Substitutions in a minibinder against a phage regulatory CII family protein

The target is a phage regulatory CII family protein from Comamonadaceae.

Target sequence: MLMSATFSVGIAPGYVESEPQADIAAGMDVLDAAYLIAQTSQGGIKALAVRMGINAGTLQHKLNTNNDTHHLTLRESVRLQVVTGNAAVLHAMASELGYECRRTLPDQAEGDPVEAFMHFQSAVAEVTRAAADAHRQPSRNAVRRLDRQVQELTVMAQYLARSAQQRLADTPGGGNAY

Starting binder: MKLELTPEAEAQVERQYELMREMGLNFTREEIAIVFGLGDSAASGSPEARELIRENLIELVAASLRFVEKLKRQLQ

In silico complex, binder last:
Amino acid sequence: MLMSATFSVGIAPGYVESEPQADIAAGMDVLDAAYLIAQTSQGGIKALAVRMGINAGTLQHKLNTNNDTHHLTLRESVRLQVVTGNAAVLHAMASELGYECRRTLPDQAEGDPVEAFMHFQSAVAEVTRAAADAHRQPSRNAVRRLDRQVQELTVMAQYLARSAQQRLADTPGGGNAY
Amino acid sequence: MKLELTPEAEAQVERQYELMREMGLNFTREEIAIVFGLGDSAASGSPEARELIRENLIELVAASLRFVEKLKRQLQ
């Protein structure tokens, strides 16, 4: 099945060193996702192990999907994603369970609906640009970029909605009246 | 809600409308003005735009969610 294998990964092996953030699509096995995070991480597994605070040989064994004596712990999988900024394991896990994940915004914008709306507008603009690029120059990478921007827009829209719910909860006598 | 946009924001709305139409995305100028024009005016420092966002947050959230759903549907 040529098309599905090509589309499901979307990462150029070994050549994308500038952090292919969240381009990893849902639908991957969680251990494969962890391995791909490490392979695409700047400085490789050795540098990653230093950032995670564990032995590099141990990390390599834990990331080997064929190793049944070394396992990446749940807490280690979170740290792997935090230090790399790549949430591929989270998205793979959510997809397997029938969920979609959204990224939260920094808490500094939580109490300012104007900032939330401006971030939302910016996300719409990025989707529009990605769509135009994909329309003018169709490619697998252009479609993946567009999909990523749509996911970001969905996150911003949900954050904006929570800002409105917070404002309703703060209304005197109103509570959750809607 | 009635929007009074700056000339720069009006030009931005028109550019976005033309880009979206080129791609076959069917949005009215009003829909685009609410999302792009108001946000762009606020980002440019317009105190009027910022106040409109605060005063109309619930309505803007509803419009934004409808915009996203419409956009996702048309990009399929």

All structures and outcomes described here are computed predictions, and none has been verified by experiment.

Trial 1. R54E/S64L/K72S weakens the modelled interaction relative to the starting binder, the first parent. Glu54 keeps the arginine's contact with target Val114 but brings a negative charge close to target Asp112. Ser72 nearly loses the lysine's contact with target Val150, while Leu64 adds target Phe117 to the existing Phe120 contact. Charge repulsion and lost packing may outweigh that gain.

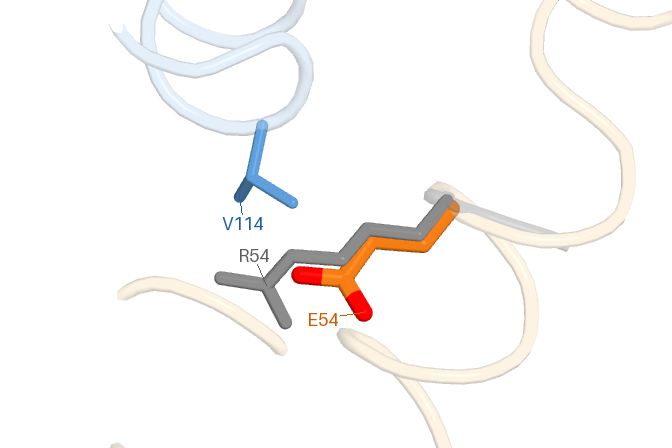
R54E beside target Val114, with the old side chain in gray, the new one in orange and the target in blue. Here and below, any dashes link polar atoms that lie close in one sampled model; the text counts only contacts that most of the models share.

Trial 2. A42E/L65Q/F67M is predicted to be strongly deleterious, and no reliable complex emerges. In the parent, binder Ala42, Leu65 and Phe67 rest on target Met118, Ala157 and Val124, respectively. Two of these nonpolar contacts receive polar side chains and the third loses an aromatic ring, so any of the three could be responsible.

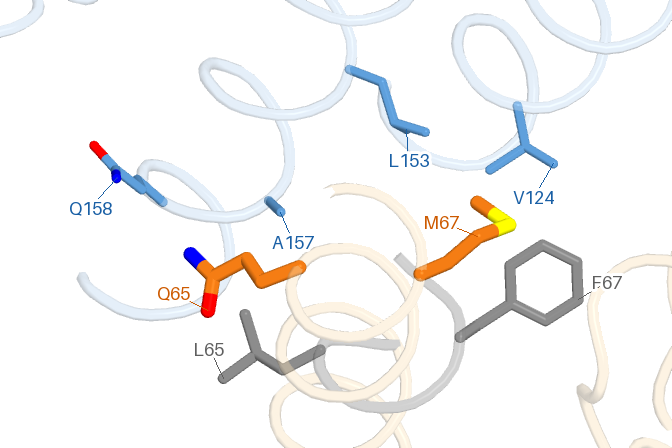
F67M and L65Q overlaid on the parent's pose, with target Val124, Leu153, Ala157 and Gln158.

Trial 3. Q16Y is predicted to be neutral. Tyr16 lies against target Thr128, which the glutamine only grazed. Elsewhere, binder Val35 and Leu57 lose contact with target Phe120 and Arg167, respectively, which may cancel the gain.

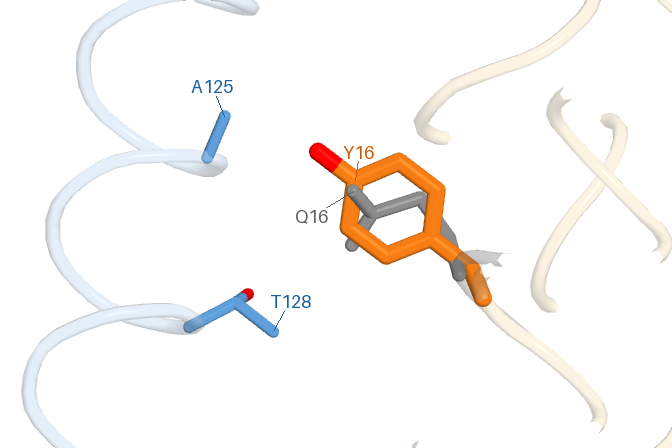
Q16Y with target Ala125 and Thr128.

Trial 4. L19E/I53L is inferior to the parent by the score. Leu53 covers target Val114 and Phe117 as the isoleucine did, but Glu19 gives up the leucine's contact with target Thr128. The binder also shifts, parting its Ala42 from target Met118. Replacing a packed hydrophobic side chain with a charged one is the likelier cause.

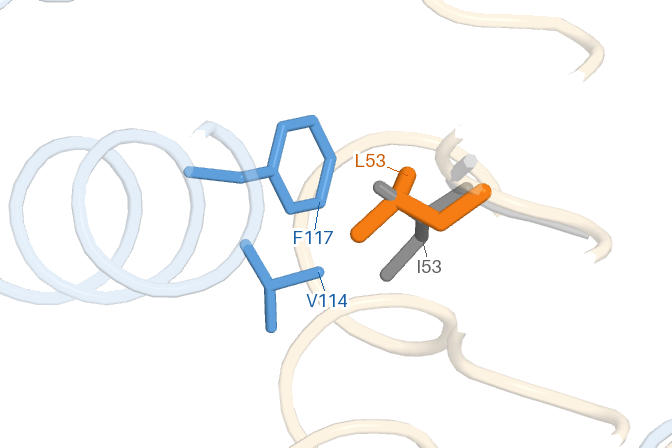
I53L with target Val114 and Phe117, the parent overlaid on the new pose.

Trial 5. With F36W/L38Q, the modelled interaction gets weaker. Trp36 retains target Val124 and Ala125, Gln38 retains target Phe117, and a hydrogen bond and a salt bridge appear elsewhere. The contacts therefore do not explain the decline, although an amide may be a poorer partner than leucine for an aromatic ring.

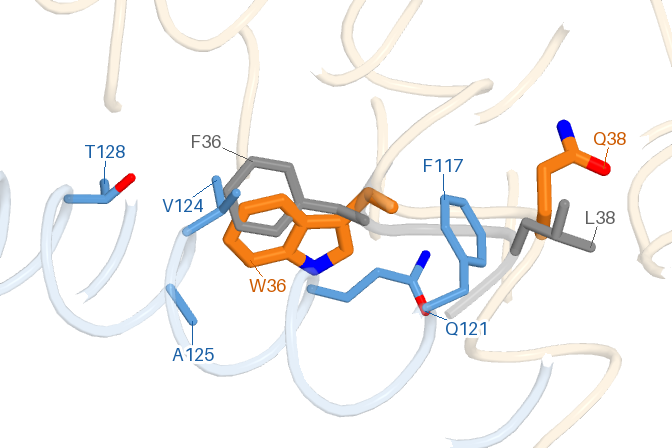
F36W and L38Q with target Phe117, Gln121, Val124, Ala125 and Thr128.

Trial 6. L19I/A43G/L75E is far inferior by the score and gives no dependable pose. In the parent, binder Leu19 meets target Thr128, Ala43 skims target Met118, and Leu75 sits on target Leu146. A charge at this last, nonpolar site may be costly, but glycine and isoleucine also favor helices less than the residues they replace.

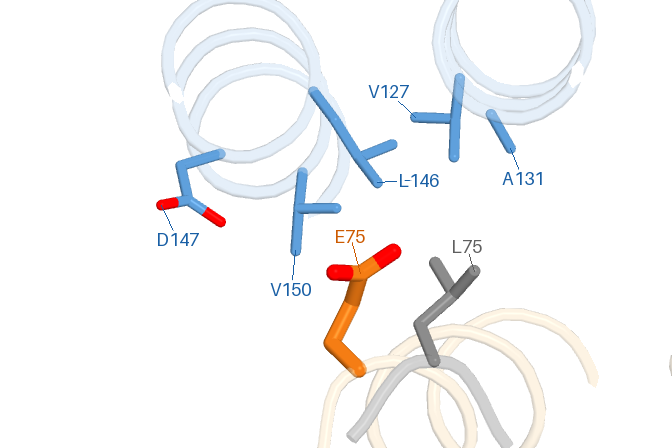
L75E overlaid on the parent's pose, with target Val127, Ala131, Leu146, Asp147 and Val150.

Trial 7. M23I strengthens the modelled interaction. Ile23 keeps the methionine's contacts with target Ala131 and Ala132 and adds His135. Binder Val35 gains target Gln121, although two contacts along the binder's third helix are lost. A branched, less flexible side chain may fit better over the two small alanines. This variant becomes the parent.

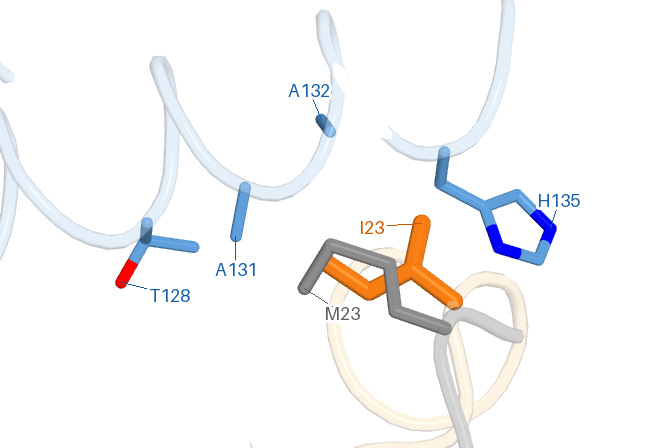
M23I with target Thr128, Ala131, Ala132 and His135.

Trial 8. A42S is predicted to be deleterious. The alanine sits against target Met118, whereas Ser42 finds no lasting partner, and the hydrogen bond from binder Lys72 to target Thr154 also disappears. Because the substitution is made alone, it suggests that even a small hydroxyl group suits this nonpolar site poorly.

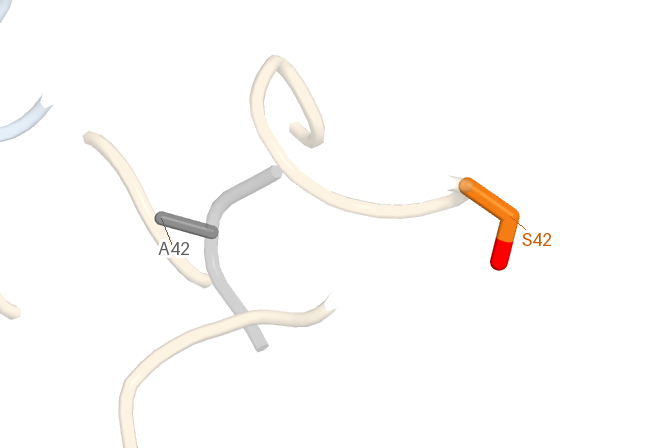
A42S, with the parent overlaid on the new pose and no target residue near enough to be drawn.

Trial 9. R15G/I34N/R50E leaves the modelled interaction essentially unchanged. Binder position 15 has no consistent target contact with either residue, and position 34 only brushes target Phe117 before and after. Glu50 contacts target Val114 as the arginine did, and binder Arg54 gains a salt bridge to target Asp112. Little packing is at stake, which may explain the tolerance.

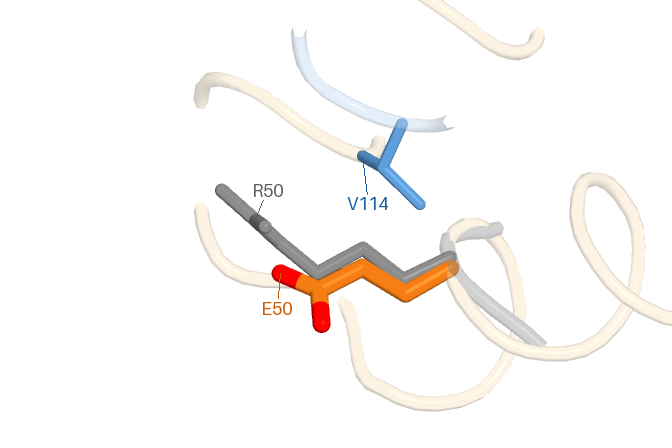
R50E with target Val114, the parent overlaid on the new pose.

Trial 10. E22I/F36S/D40Q is about level with the parent by the score. Ile22 forfeits the salt bridge to target Arg136, Ser36 loses most of the phenylalanine's packing on target Gln121, Val124 and Ala125, and Gln40 leaves target Phe7. New contacts from binder Met20, Ala43 and Leu57 may compensate. Neither the salt bridge nor the aromatic ring appears indispensable.

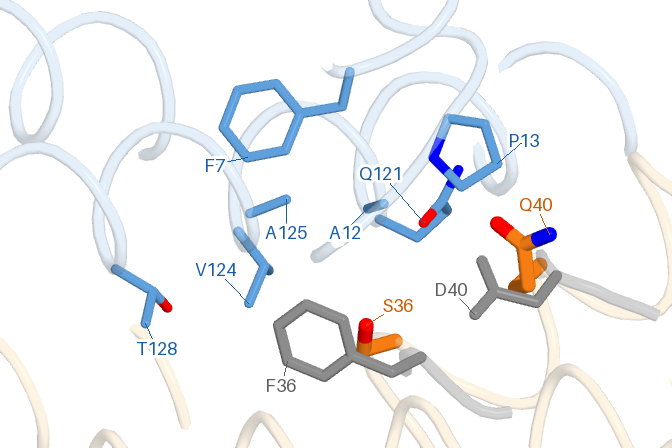
F36S and D40Q with target Phe7, Gln121, Val124, Ala125 and Thr128.

Trial 11. Q12L/A43F/S64F makes the modelled interaction much weaker. Leu12 loses a marginal contact with target Met1. Phe43 engages target Met118 more fully than the alanine did, and Phe64 keeps the serine's partner, target Phe120. However, binder Ala42 and Val68 lose those same two residues, respectively, suggesting that the large rings crowd out their neighbors.

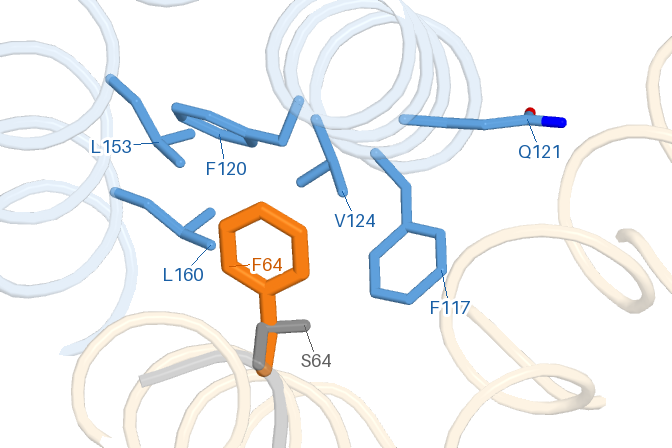
S64F with target Phe117, Phe120, Gln121, Val124, Leu153 and Leu160.

Trial 12. For E22P/L25E/L75N, the predicted effect is strongly deleterious. Pro22 trades the salt bridge to target Arg136 for contact with target His135, and binder position 25 still has no stable partner. Asn75 settles on target Leu146, in a nonpolar patch that the leucine touched lightly, and the pose moves. Since the salt bridge was expendable in trial 10, a proline-distorted first helix or the polar Asn75 is a more plausible cause.

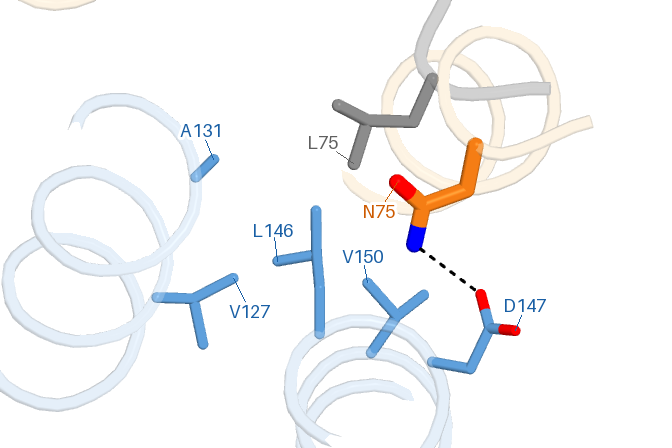
L75N with target Val127, Ala131, Leu146, Asp147 and Val150.

Trial 13. F36N/S64N/L75N also falls far below the parent by the score, with no credible pose. It puts amides where binder Phe36, Ser64 and Leu75 faced target Val124, Phe120 and Leu146, respectively. Serine was tolerated at position 36, so losing the ring is unlikely to be the whole explanation. Three asparagines may be too polar for this surface and may destabilize the binder's helices.

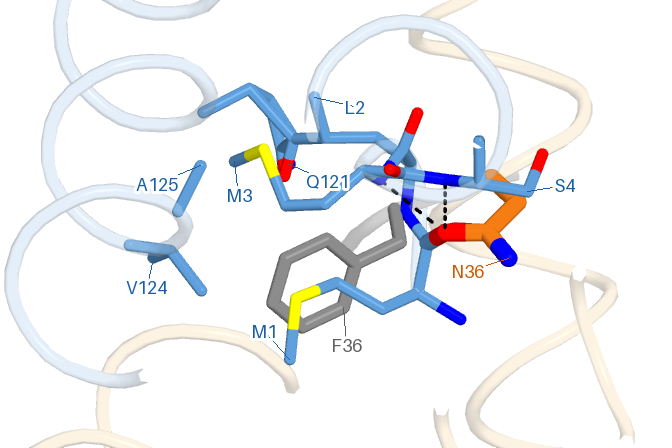
F36N overlaid on the parent's pose, with target Met1 to Ser4, Gln121, Val124 and Ala125.

Trial 14. L57W/I58P is superior by the score. Leu57 contacted target Pro113 and Arg167, whereas Trp57 spans Pro113, Ala116, Phe117, Leu160 and Ala164, bridging two target helices. Pro58 gives up the isoleucine's contacts with target Ala164 and Leu168, and the binder repositions. The broad indole ring probably supplies the gain by filling a hydrophobic groove, although it is not tested alone. Both substitutions pass into the new parent.

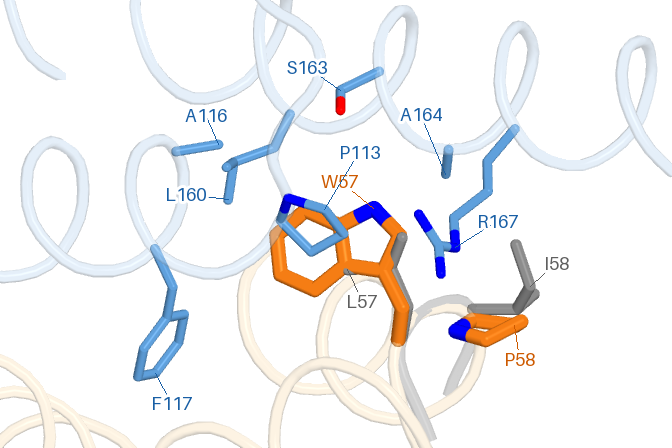
L57W and I58P with target Pro113, Ala116, Phe117, Leu160, Ser163, Ala164 and Arg167.

Trial 15. E4D/L38I/A43E is predicted to be beneficial. Asp4 and Glu43 keep their predecessors' contacts with target Leu2 and Met118, respectively, while Ile38 adds target Ala5 and Phe7 to the leucine's contact with Phe117. The pose shifts, and binder Met1 forms a backbone hydrogen bond with target Phe7 as binder Gln12 and Val13 leave that residue. Closer engagement of the target's N-terminal strand may explain the gain, but no single substitution can be credited. All three are retained.

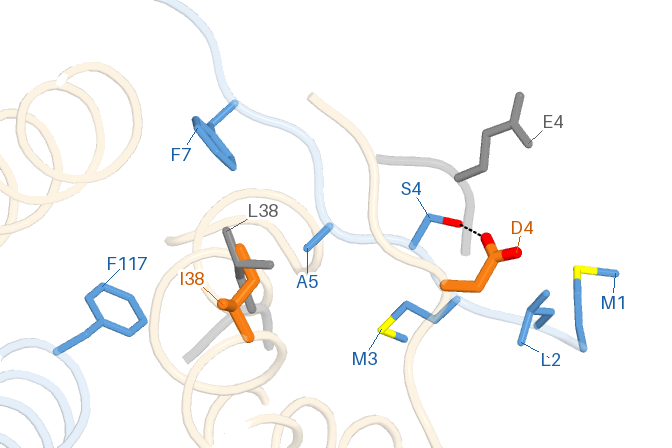
L38I and E4D with target Met1 to Ala5, Phe7 and Phe117.

The best design overall carries E4D/M23I/L38I/A43E/L57W/I58P. It is far superior to the starting binder by the score, and its interface is predicted with confidence.

Final binder: MKLDLTPEAEAQVERQYELMREIGLNFTREEIAIVFGIGDSAESGSPEARELIRENWPELVAASLRFVEKLKRQLQ

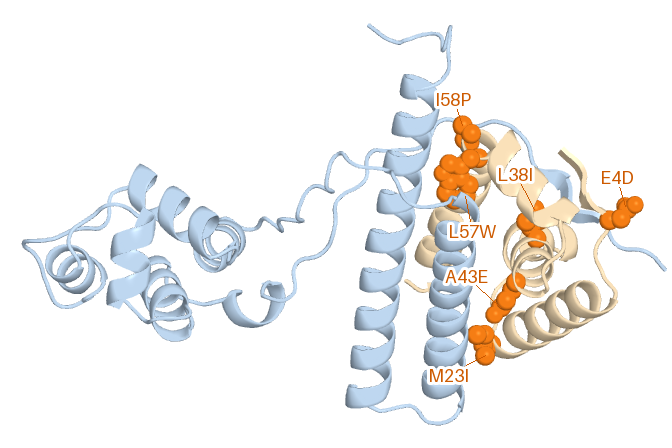
The final complex, with the target in pale blue, the binder in pale orange and the substituted side chains as orange spheres.

The predictions favor a binder that covers the target's hydrophobic helical surface with nonpolar side chains of matching size. These include a large aromatic at binder position 57, between target Pro113, Phe117 and Leu160, and isoleucine at 23, over target Ala131, Ala132 and His135. Binder Leu19, Val35, Ile53, Leu60, Val61, Leu65, Phe67, Val68 and Leu71 complete this surface, though none is tested alone. Binder Ile38 contacts both target Phe117 and the target's N-terminal strand, where binder Met1, Leu3 and Leu5 pair through backbone hydrogen bonds with target Phe7, Ala5 and Met3. Among the polar contacts, binder Arg54 complements target Asp112, and Lys72 hydrogen-bonds to target Thr154.

The predictions also favor keeping alanine at binder position 42, where serine alone is deleterious, and serine at 64, where every replacement occurs in an inferior variant. On the evidence of combined substitutions, they disfavor polar or charged residues at binder positions 19, 38, 65 and 75, an acidic residue at 54, proline at 22, and bulky rings introduced together at 43 and 64.